Q: What surface does the binder cover on this target, an HTH MarR-type domain-containing protein from Actinomycetes?

The target sequence: MAEPNETPWLNDDEQRMWREWLHLDAELLATLNREMQAEAGLSNPDYQVLAVLSESPEGRVRISDLAASLQWERSRVSHHVARMEKRELVSRLECPDDGRGAFVRITGTGQTAIERAAPGHVRAVRRLVFDALTPEEVARLGEIFHRLRSRIGLSAE

The starting minibinder: MRLFYAEKQLKEFFKSIGAEKEADEFIKKLHDFFGDDDLRQVSYEKVLKFAKKNLGGLTEDQIYNVMDILWQ

Co-folded model of the target and the binder:
Amino acid sequence: MAEPNETPWLNDDEQRMWREWLHLDAELLATLNREMQAEAGLSNPDYQVLAVLSESPEGRVRISDLAASLQWERSRVSHHVARMEKRELVSRLECPDDGRGAFVRITGTGQTAIERAAPGHVRAVRRLVFDALTPEEVARLGEIFHRLRSRIGLSAE
Amino acid sequence: MRLFYAEKQLKEFFKSIGAEKEADEFIKKLHDFFGDDDLRQVSYEKVLKFAKKNLGGLTEDQIYNVMDILWQ
């Protein structure tokens, strides 16, 4: 336990694990994004939006709820949705009695796009992550990640 | 570290569109104007306006690709 006025520096093993985590997160995301673009013409942000919409009732959500689900700034959502609308993947539906309340709905084109992209995305995740792990390692990592997420959630209170 | 990784992706992107020379200059401008650490604590809209002003040779879609790299 660190004294109150001393920095609790990471030890060598902790520093190594932390560095690997940061590199893995960035490199995995970049690789998945590149492959999805090449195979399906979607970016990872495109896929994230379509996934939220395709799993939502009636295939639609408010812009504010989409931003919350993605943990994006509202302005980022607005710009990204506008770009996706130009590609006919989604459509915006104005709500006249709620000044903040435009809805975004997945289109038939958008649904087809995510259905076409999902199998390749799953194969990439399996190849890049799960093929390198034993079932025991997968179970242990799941437990570890859950514990860390729970701790982060308590800090937000 | 996340910003460091974004710089690598930016350089790869600029190279892919034939604008490799502009990458280092743009990255330097980002650091000079916004400081170093976490552009996500700066407004998305503010950084988008900065990119549009400083990347006049890129198409709008290319500028949004830059933004996607910075904001992931």

A: The surface is mostly helical. One patch includes the target's Ala26, Leu29 and Ala30. Another runs from Glu73, in a loop, along a helix bearing Arg76, His79 and Arg83. All structures and binding effects discussed here are computed, not measured.

Q: What does Ser43Glu + Glu45Phe do to the starting binder?

A: Computed binding drops sharply, and the mutant cannot be placed reliably. Loop residue Ser43 grazes the target's Glu73, so glutamate there may be repelled. In helix 3, phenylalanine cannot make Glu45's hydrogen bond to the target's His79. Either swap could be responsible.

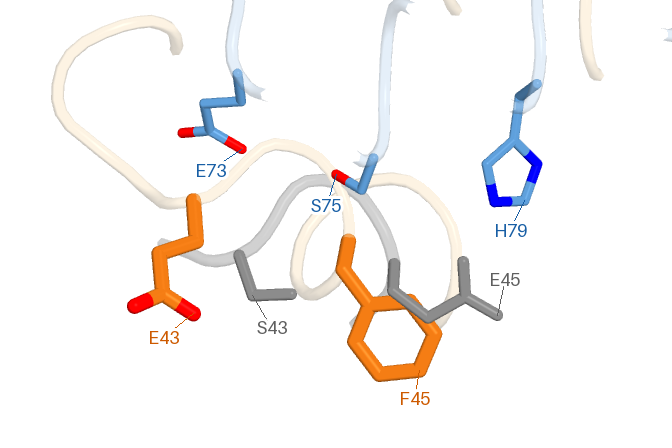
Ser43Glu + Glu45Phe near the target's Glu73, Ser75 and His79, with old side chains gray, new ones orange and target residues blue. Throughout, dashed lines are the polar contacts of just the one model drawn; a bond that most other predictions lack is treated as absent in the text.

Q: And Leu48Phe + Asp68Phe?

A: This mutant is predicted to bind much worse, with no dependable placement. Leu48 in helix 3 rests against the target's His79, and Asp68 in helix 4 forms a salt bridge with its Arg83. Losing that charge pair is a plausible cause, as is the added bulk.

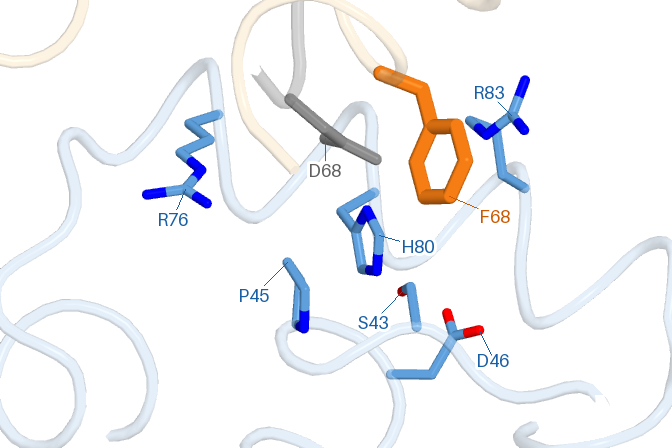
Asp68Phe among target residues including Pro45, His80 and Arg83.

Q: How about Tyr5Arg + Val42Ile?

A: Computed binding is about level. In helix 1, Tyr5 lies against the target's Ala26, whereas arginine forms a salt bridge with its Asp25, perhaps an even trade. Both valine and isoleucine at loop position 42 only brush the target's Glu73.

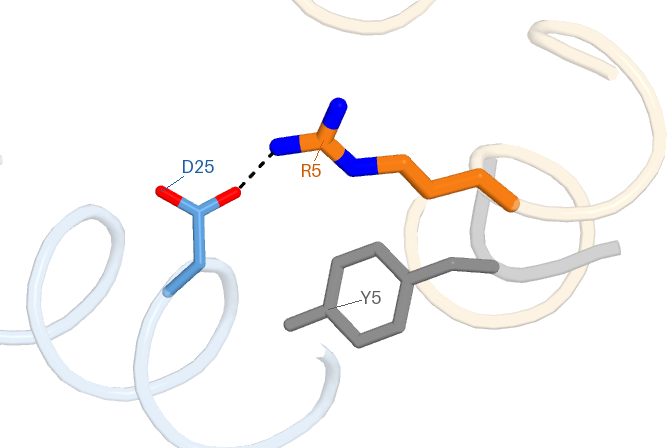
Tyr5Arg beside the target's Asp25, with the old binder laid onto the new pose.

Q: What happens with Leu48Tyr + Tyr64Phe?

A: Predicted binding hardly changes. Tyr48 meets the target's His79 as leucine does. In helix 4, Phe64 gives up tyrosine's hydrogen bond to His79 but stays against His79 and Arg83, suggesting the ring matters more than its hydroxyl.

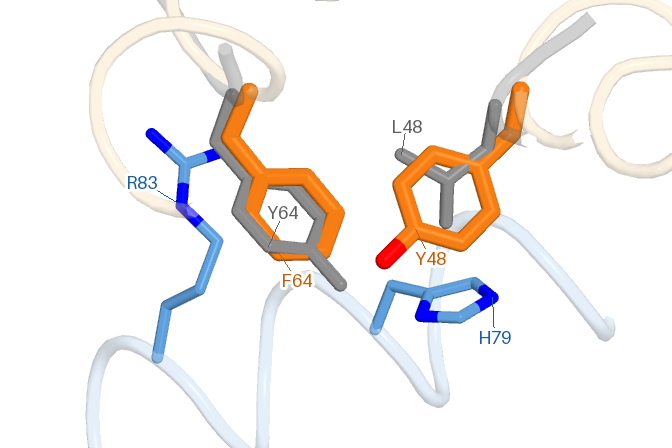
Leu48Tyr + Tyr64Phe with the target's His79 and Arg83.

Q: And Gln41Asn + Ser43Lys?

A: Computed binding goes up, making this the current lead. The contacts do not explain it: loop position 41 makes no lasting contact either way, and Lys43, like serine, only skims the target's Glu73. A positive charge near that acid may help.

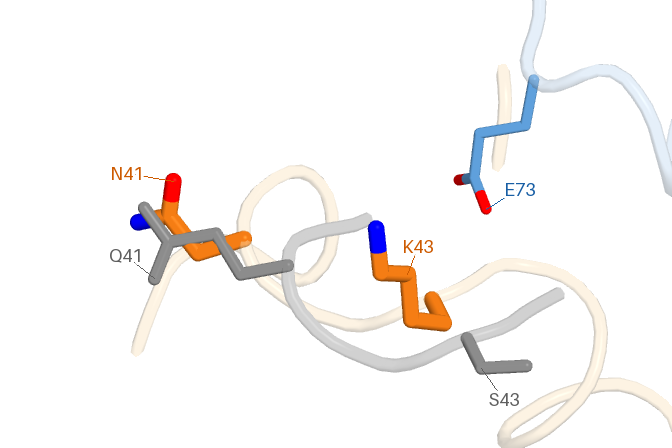
Gln41Asn + Ser43Lys near the target's Glu73.

Q: What does Tyr5Val + Tyr64Glu do to the current lead?

A: Predicted binding falls steeply, and the docking becomes uncertain. In the current lead, Tyr5 covers the target's Leu22, His23 and Ala26 and hydrogen-bonds to His23, while Tyr64 lies against its His79 and Arg83. Removing both rings probably weakens both patches.

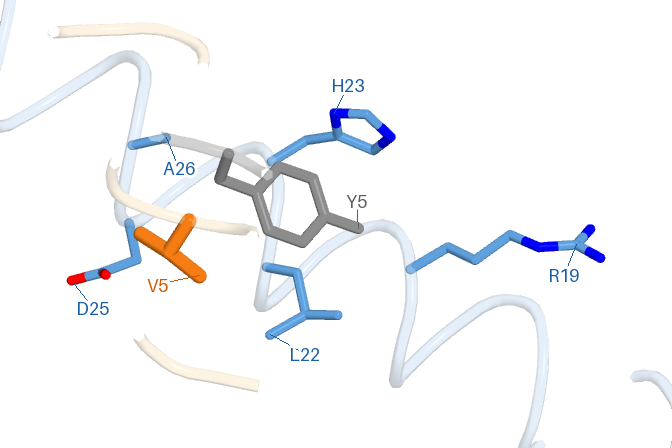
Tyr5Val by the target's Leu22, His23 and Ala26.

Q: What about Tyr64Phe + Trp71Phe?

A: This mutant is predicted to bind better and becomes the current lead. Phe64 again stays against the target's His79 and Arg83 without the hydrogen bond. Where helix 4's Trp71 leans on the target's Arg76, Phe71 makes a backbone hydrogen bond to it. Elsewhere, the binder's Glu12 gains a salt bridge with the target's Arg34. The smaller side chains may let the binder settle differently, but neither swap is tested alone.

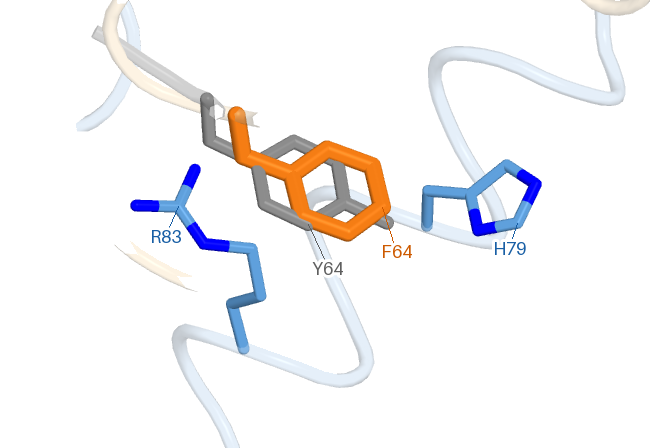
Tyr64Phe with the target's His79 and Arg83.

Q: How does Tyr5Lys + Phe64Glu fare?

A: It is predicted to bind far worse, in no reliable orientation. Tyr5's ring leaves the target's Leu22, His23 and Ala26, and Phe64's leaves its His79 and Arg83. Glutamate might seem a natural partner for Arg83, but probably cannot replace a broad, flat contact.

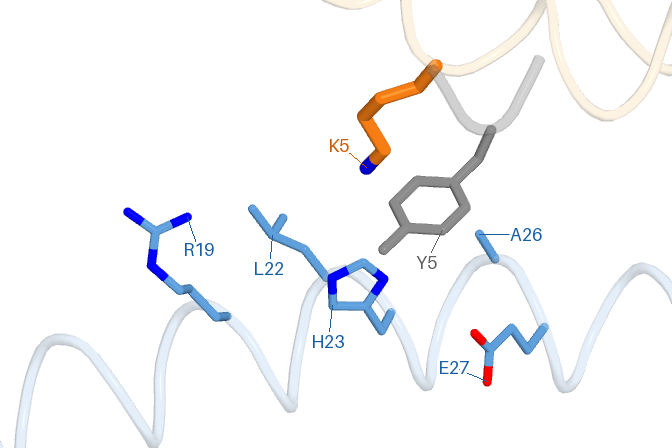
Tyr5Lys by the target's Leu22, His23 and Ala26.

Q: And Tyr5His + Phe64Arg?

A: Computed binding goes far down, leaving the arrangement unclear. Histidine offers a smaller, more polar ring to the target's Leu22 and Ala26. Arginine replaces a ring beside the target's Arg83, where like charges could repel.

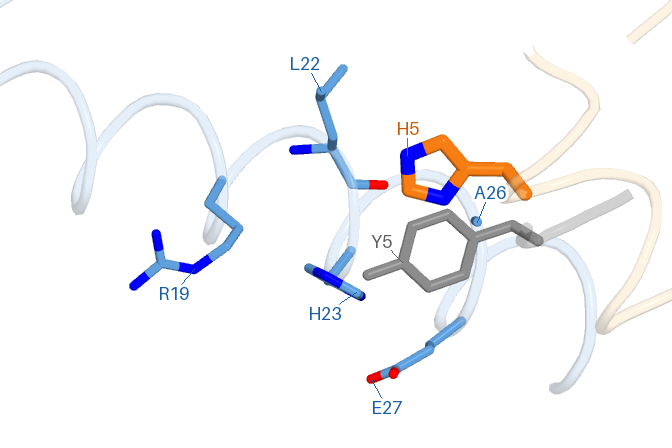
Tyr5His by the target's Leu22, His23 and Ala26.

Q: What comes of Phe4Glu + Asp61Glu?

A: Computed binding rises, and both swaps join the current lead. Position 4 in helix 1 has no persistent target contact before or after. In helix 4, Glu61 keeps aspartate's salt bridge to the target's Arg83, and the binder's Asn65 gains a hydrogen bond to that arginine. The longer acid may improve the geometry, though Glu4 could contribute indirectly.

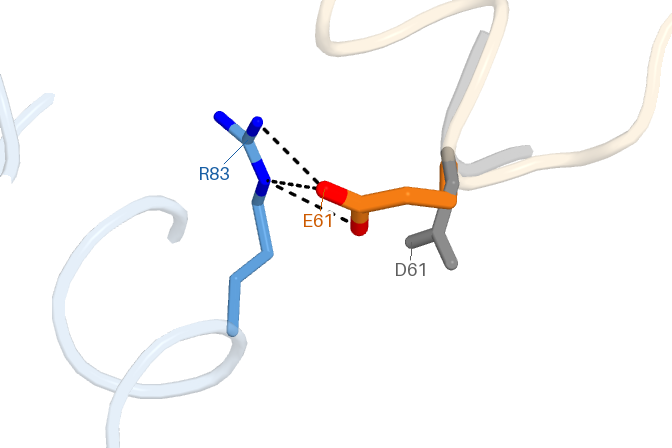
Asp61Glu with the target's Arg83.

Q: What about Tyr5Met + Asp68Leu?

A: A large loss of binding is predicted, without a trustworthy model of the complex. In the current lead, Asp68 touches the target's Pro45 and pairs with its Arg83. Leucine has a similar shape but no charge, while methionine lacks Tyr5's ring for the target's Leu22 patch.

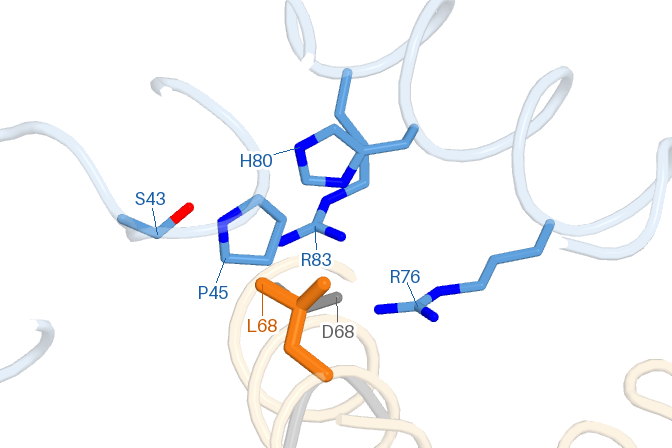
Asp68Leu near the target's Pro45 and Arg83, laid onto the earlier design's pose.

Q: And Glu61Tyr + Phe64Lys?

A: The mutant is predicted to bind much worse, and its position is unresolved. It removes Glu61's salt bridge to the target's Arg83 and puts a positive charge in place of the neighboring ring. Both plausibly make the binder less welcoming to that arginine.

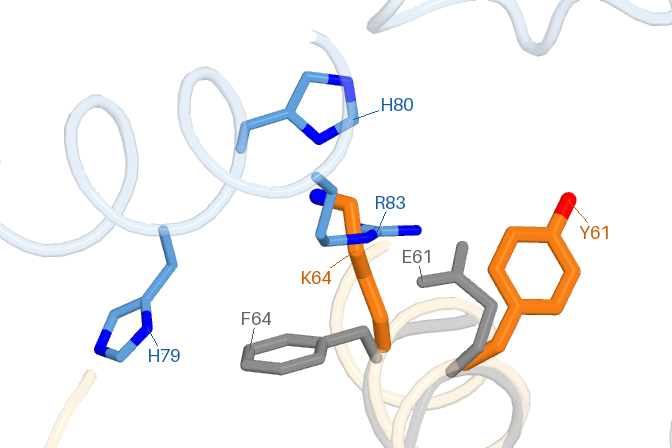
Glu61Tyr + Phe64Lys near the target's His79 and Arg83, laid onto the earlier design's pose.

Q: What does Glu12Asp + Tyr44Arg do?

A: Computed binding plunges, and no clear docking emerges. Tyr44 in helix 3 sits against the target's Arg76 and His79, with a backbone hydrogen bond to its Glu73. Arginine there may be repelled by Arg76, and the shorter Asp12 in helix 1 may struggle to reach the target's Arg34.

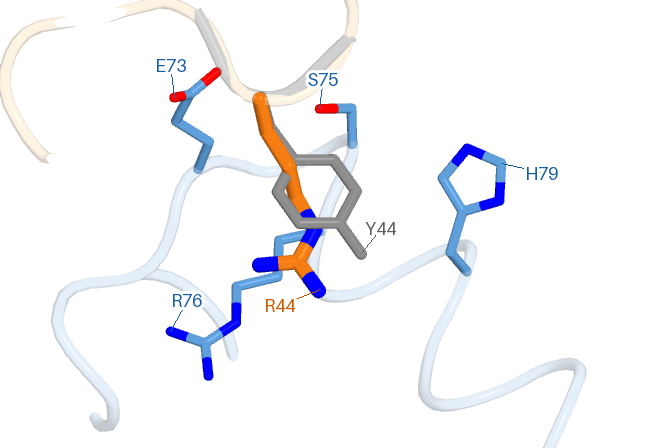
Tyr44Arg by the target's Glu73, Arg76 and His79, laid onto the earlier design's pose.

Q: How about Tyr5Phe + Asp68Ala?

A: Binding is predicted to be far worse, with the placement in doubt. Phenylalanine keeps a ring for the target's Leu22, His23 and Ala26, while alanine cannot make Asp68's salt bridge to its Arg83. That makes the lost acid the likelier cause, though it is not isolated.

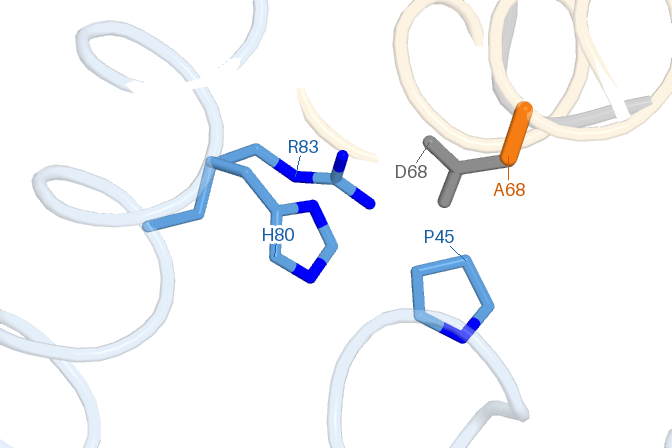
Asp68Ala near the target's Pro45, His80 and Arg83, laid onto the earlier design's pose.

Q: And Val42Lys + Tyr44Asp?

A: Computed binding goes down heavily, and the binder finds no convincing position. Val42 has only a glancing contact with the target's Glu73, whereas Tyr44 engages its Arg76 and His79. Mutants with either charge at 44 fare badly, suggesting that the ring is what counts.

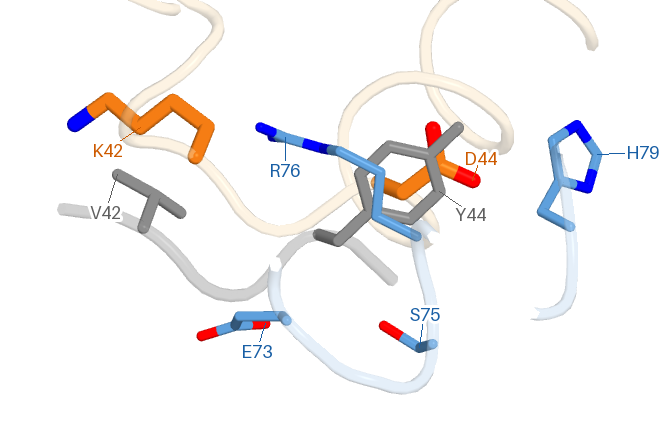
Val42Lys + Tyr44Asp near the target's Glu73, Arg76 and His79.

Q: What happens with Glu60Asn + Gln72Asp?

A: This one is predicted to bind much worse, although it still docks. In helix 4, Asn60 loses glutamate's faint contact with the target's Lys86. At the binder's tail, Asp72 keeps glutamine's contact with the target's Leu29 and adds Pro45. A charge against these nonpolar residues may be costly, but the contacts do not explain so large a drop.

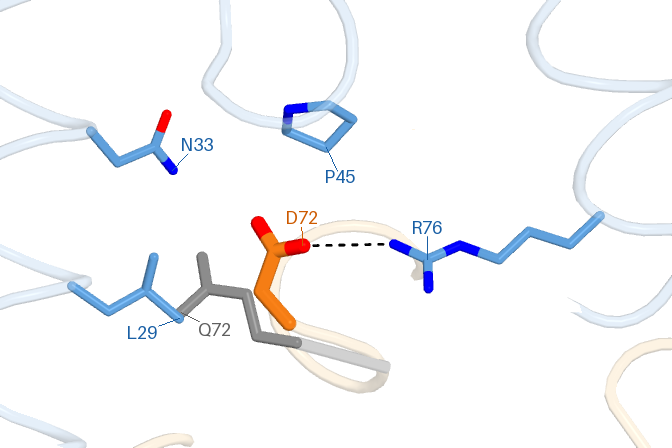
Gln72Asp among the target's Leu29, Asn33, Pro45 and Arg76.

Q: And Phe64Gln + Phe71Gln?

A: Predicted binding suffers greatly, and the fit becomes uncertain. In the current lead, Phe64 lies against the target's His79 and Arg83, and Phe71 against its Arg76. Flexible, polar glutamines probably lack the flat faces that suit histidine and arginine.

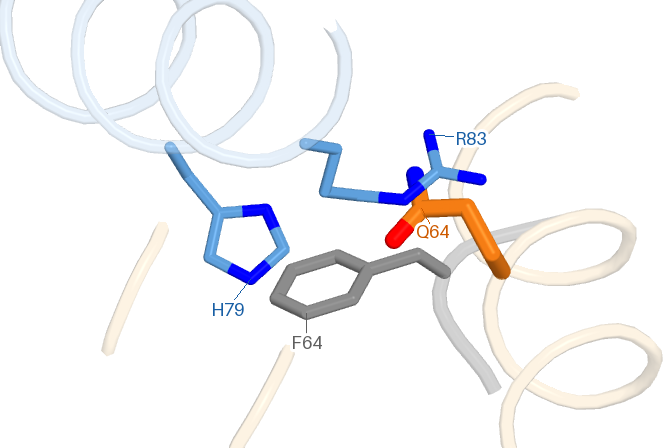
Phe64Gln with the target's His79 and Arg83.

Q: What does Glu45Asn + Phe64Tyr do?

A: Computed binding goes down. Asn45 keeps the hydrogen bond to the target's His79 but loses glutamate's charge and its contact with the target's Ser75. Tyr64 keeps the ring contacts and regains a hydrogen bond to His79, so an extra hydrogen bond does not guarantee a gain. The swaps' effects cannot be separated.

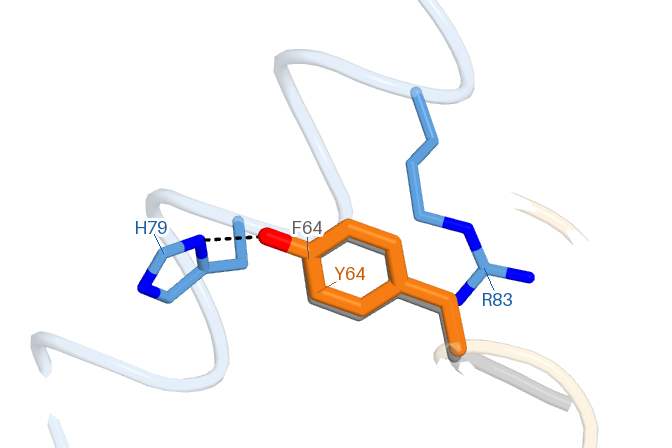
Phe64Tyr with the target's His79 and Arg83.

Q: Which design comes out best overall?

A: The one carrying Phe4Glu + Gln41Asn + Ser43Lys + Asp61Glu + Tyr64Phe + Trp71Phe. It is predicted to bind far better than the start, with a confidently modelled interface.

Its sequence: MRLEYAEKQLKEFFKSIGAEKEADEFIKKLHDFFGDDDLRNVKYEKVLKFAKKNLGGLTEEQIFNVMDILFQ

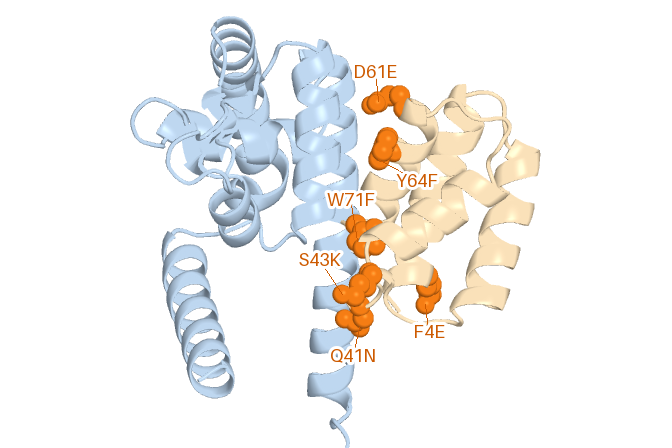
The whole final complex, with the target pale blue, the binder pale orange and side chains that differ from the start as orange spheres.

Q: What does this target want from a binder?

A: The predictions favor aromatic rings against the target's arginines and histidine: Tyr44 at Arg76 and His79, Phe64 at His79 and Arg83, and Phe71 at Arg76. They also favor polar partners, with the binder's Glu61, Asn65 and Asp68 around Arg83, its Glu45 at His79 and its Glu12 at Arg34.

On the other patch, the binder's Tyr5 covers Leu22, His23 and Ala26, its Gln9 meets Ala30 and its Gln72 meets Leu29. Arginine appears tolerable at binder position 5, as does tyrosine in place of Leu48.

Since all swaps come in pairs, individual effects remain inferences. Still, the predictions argue against replacing the rings at binder positions 44 and 64 with charged or flexible polar side chains, removing the acid at 68, and perhaps adding acids at 43 or 72.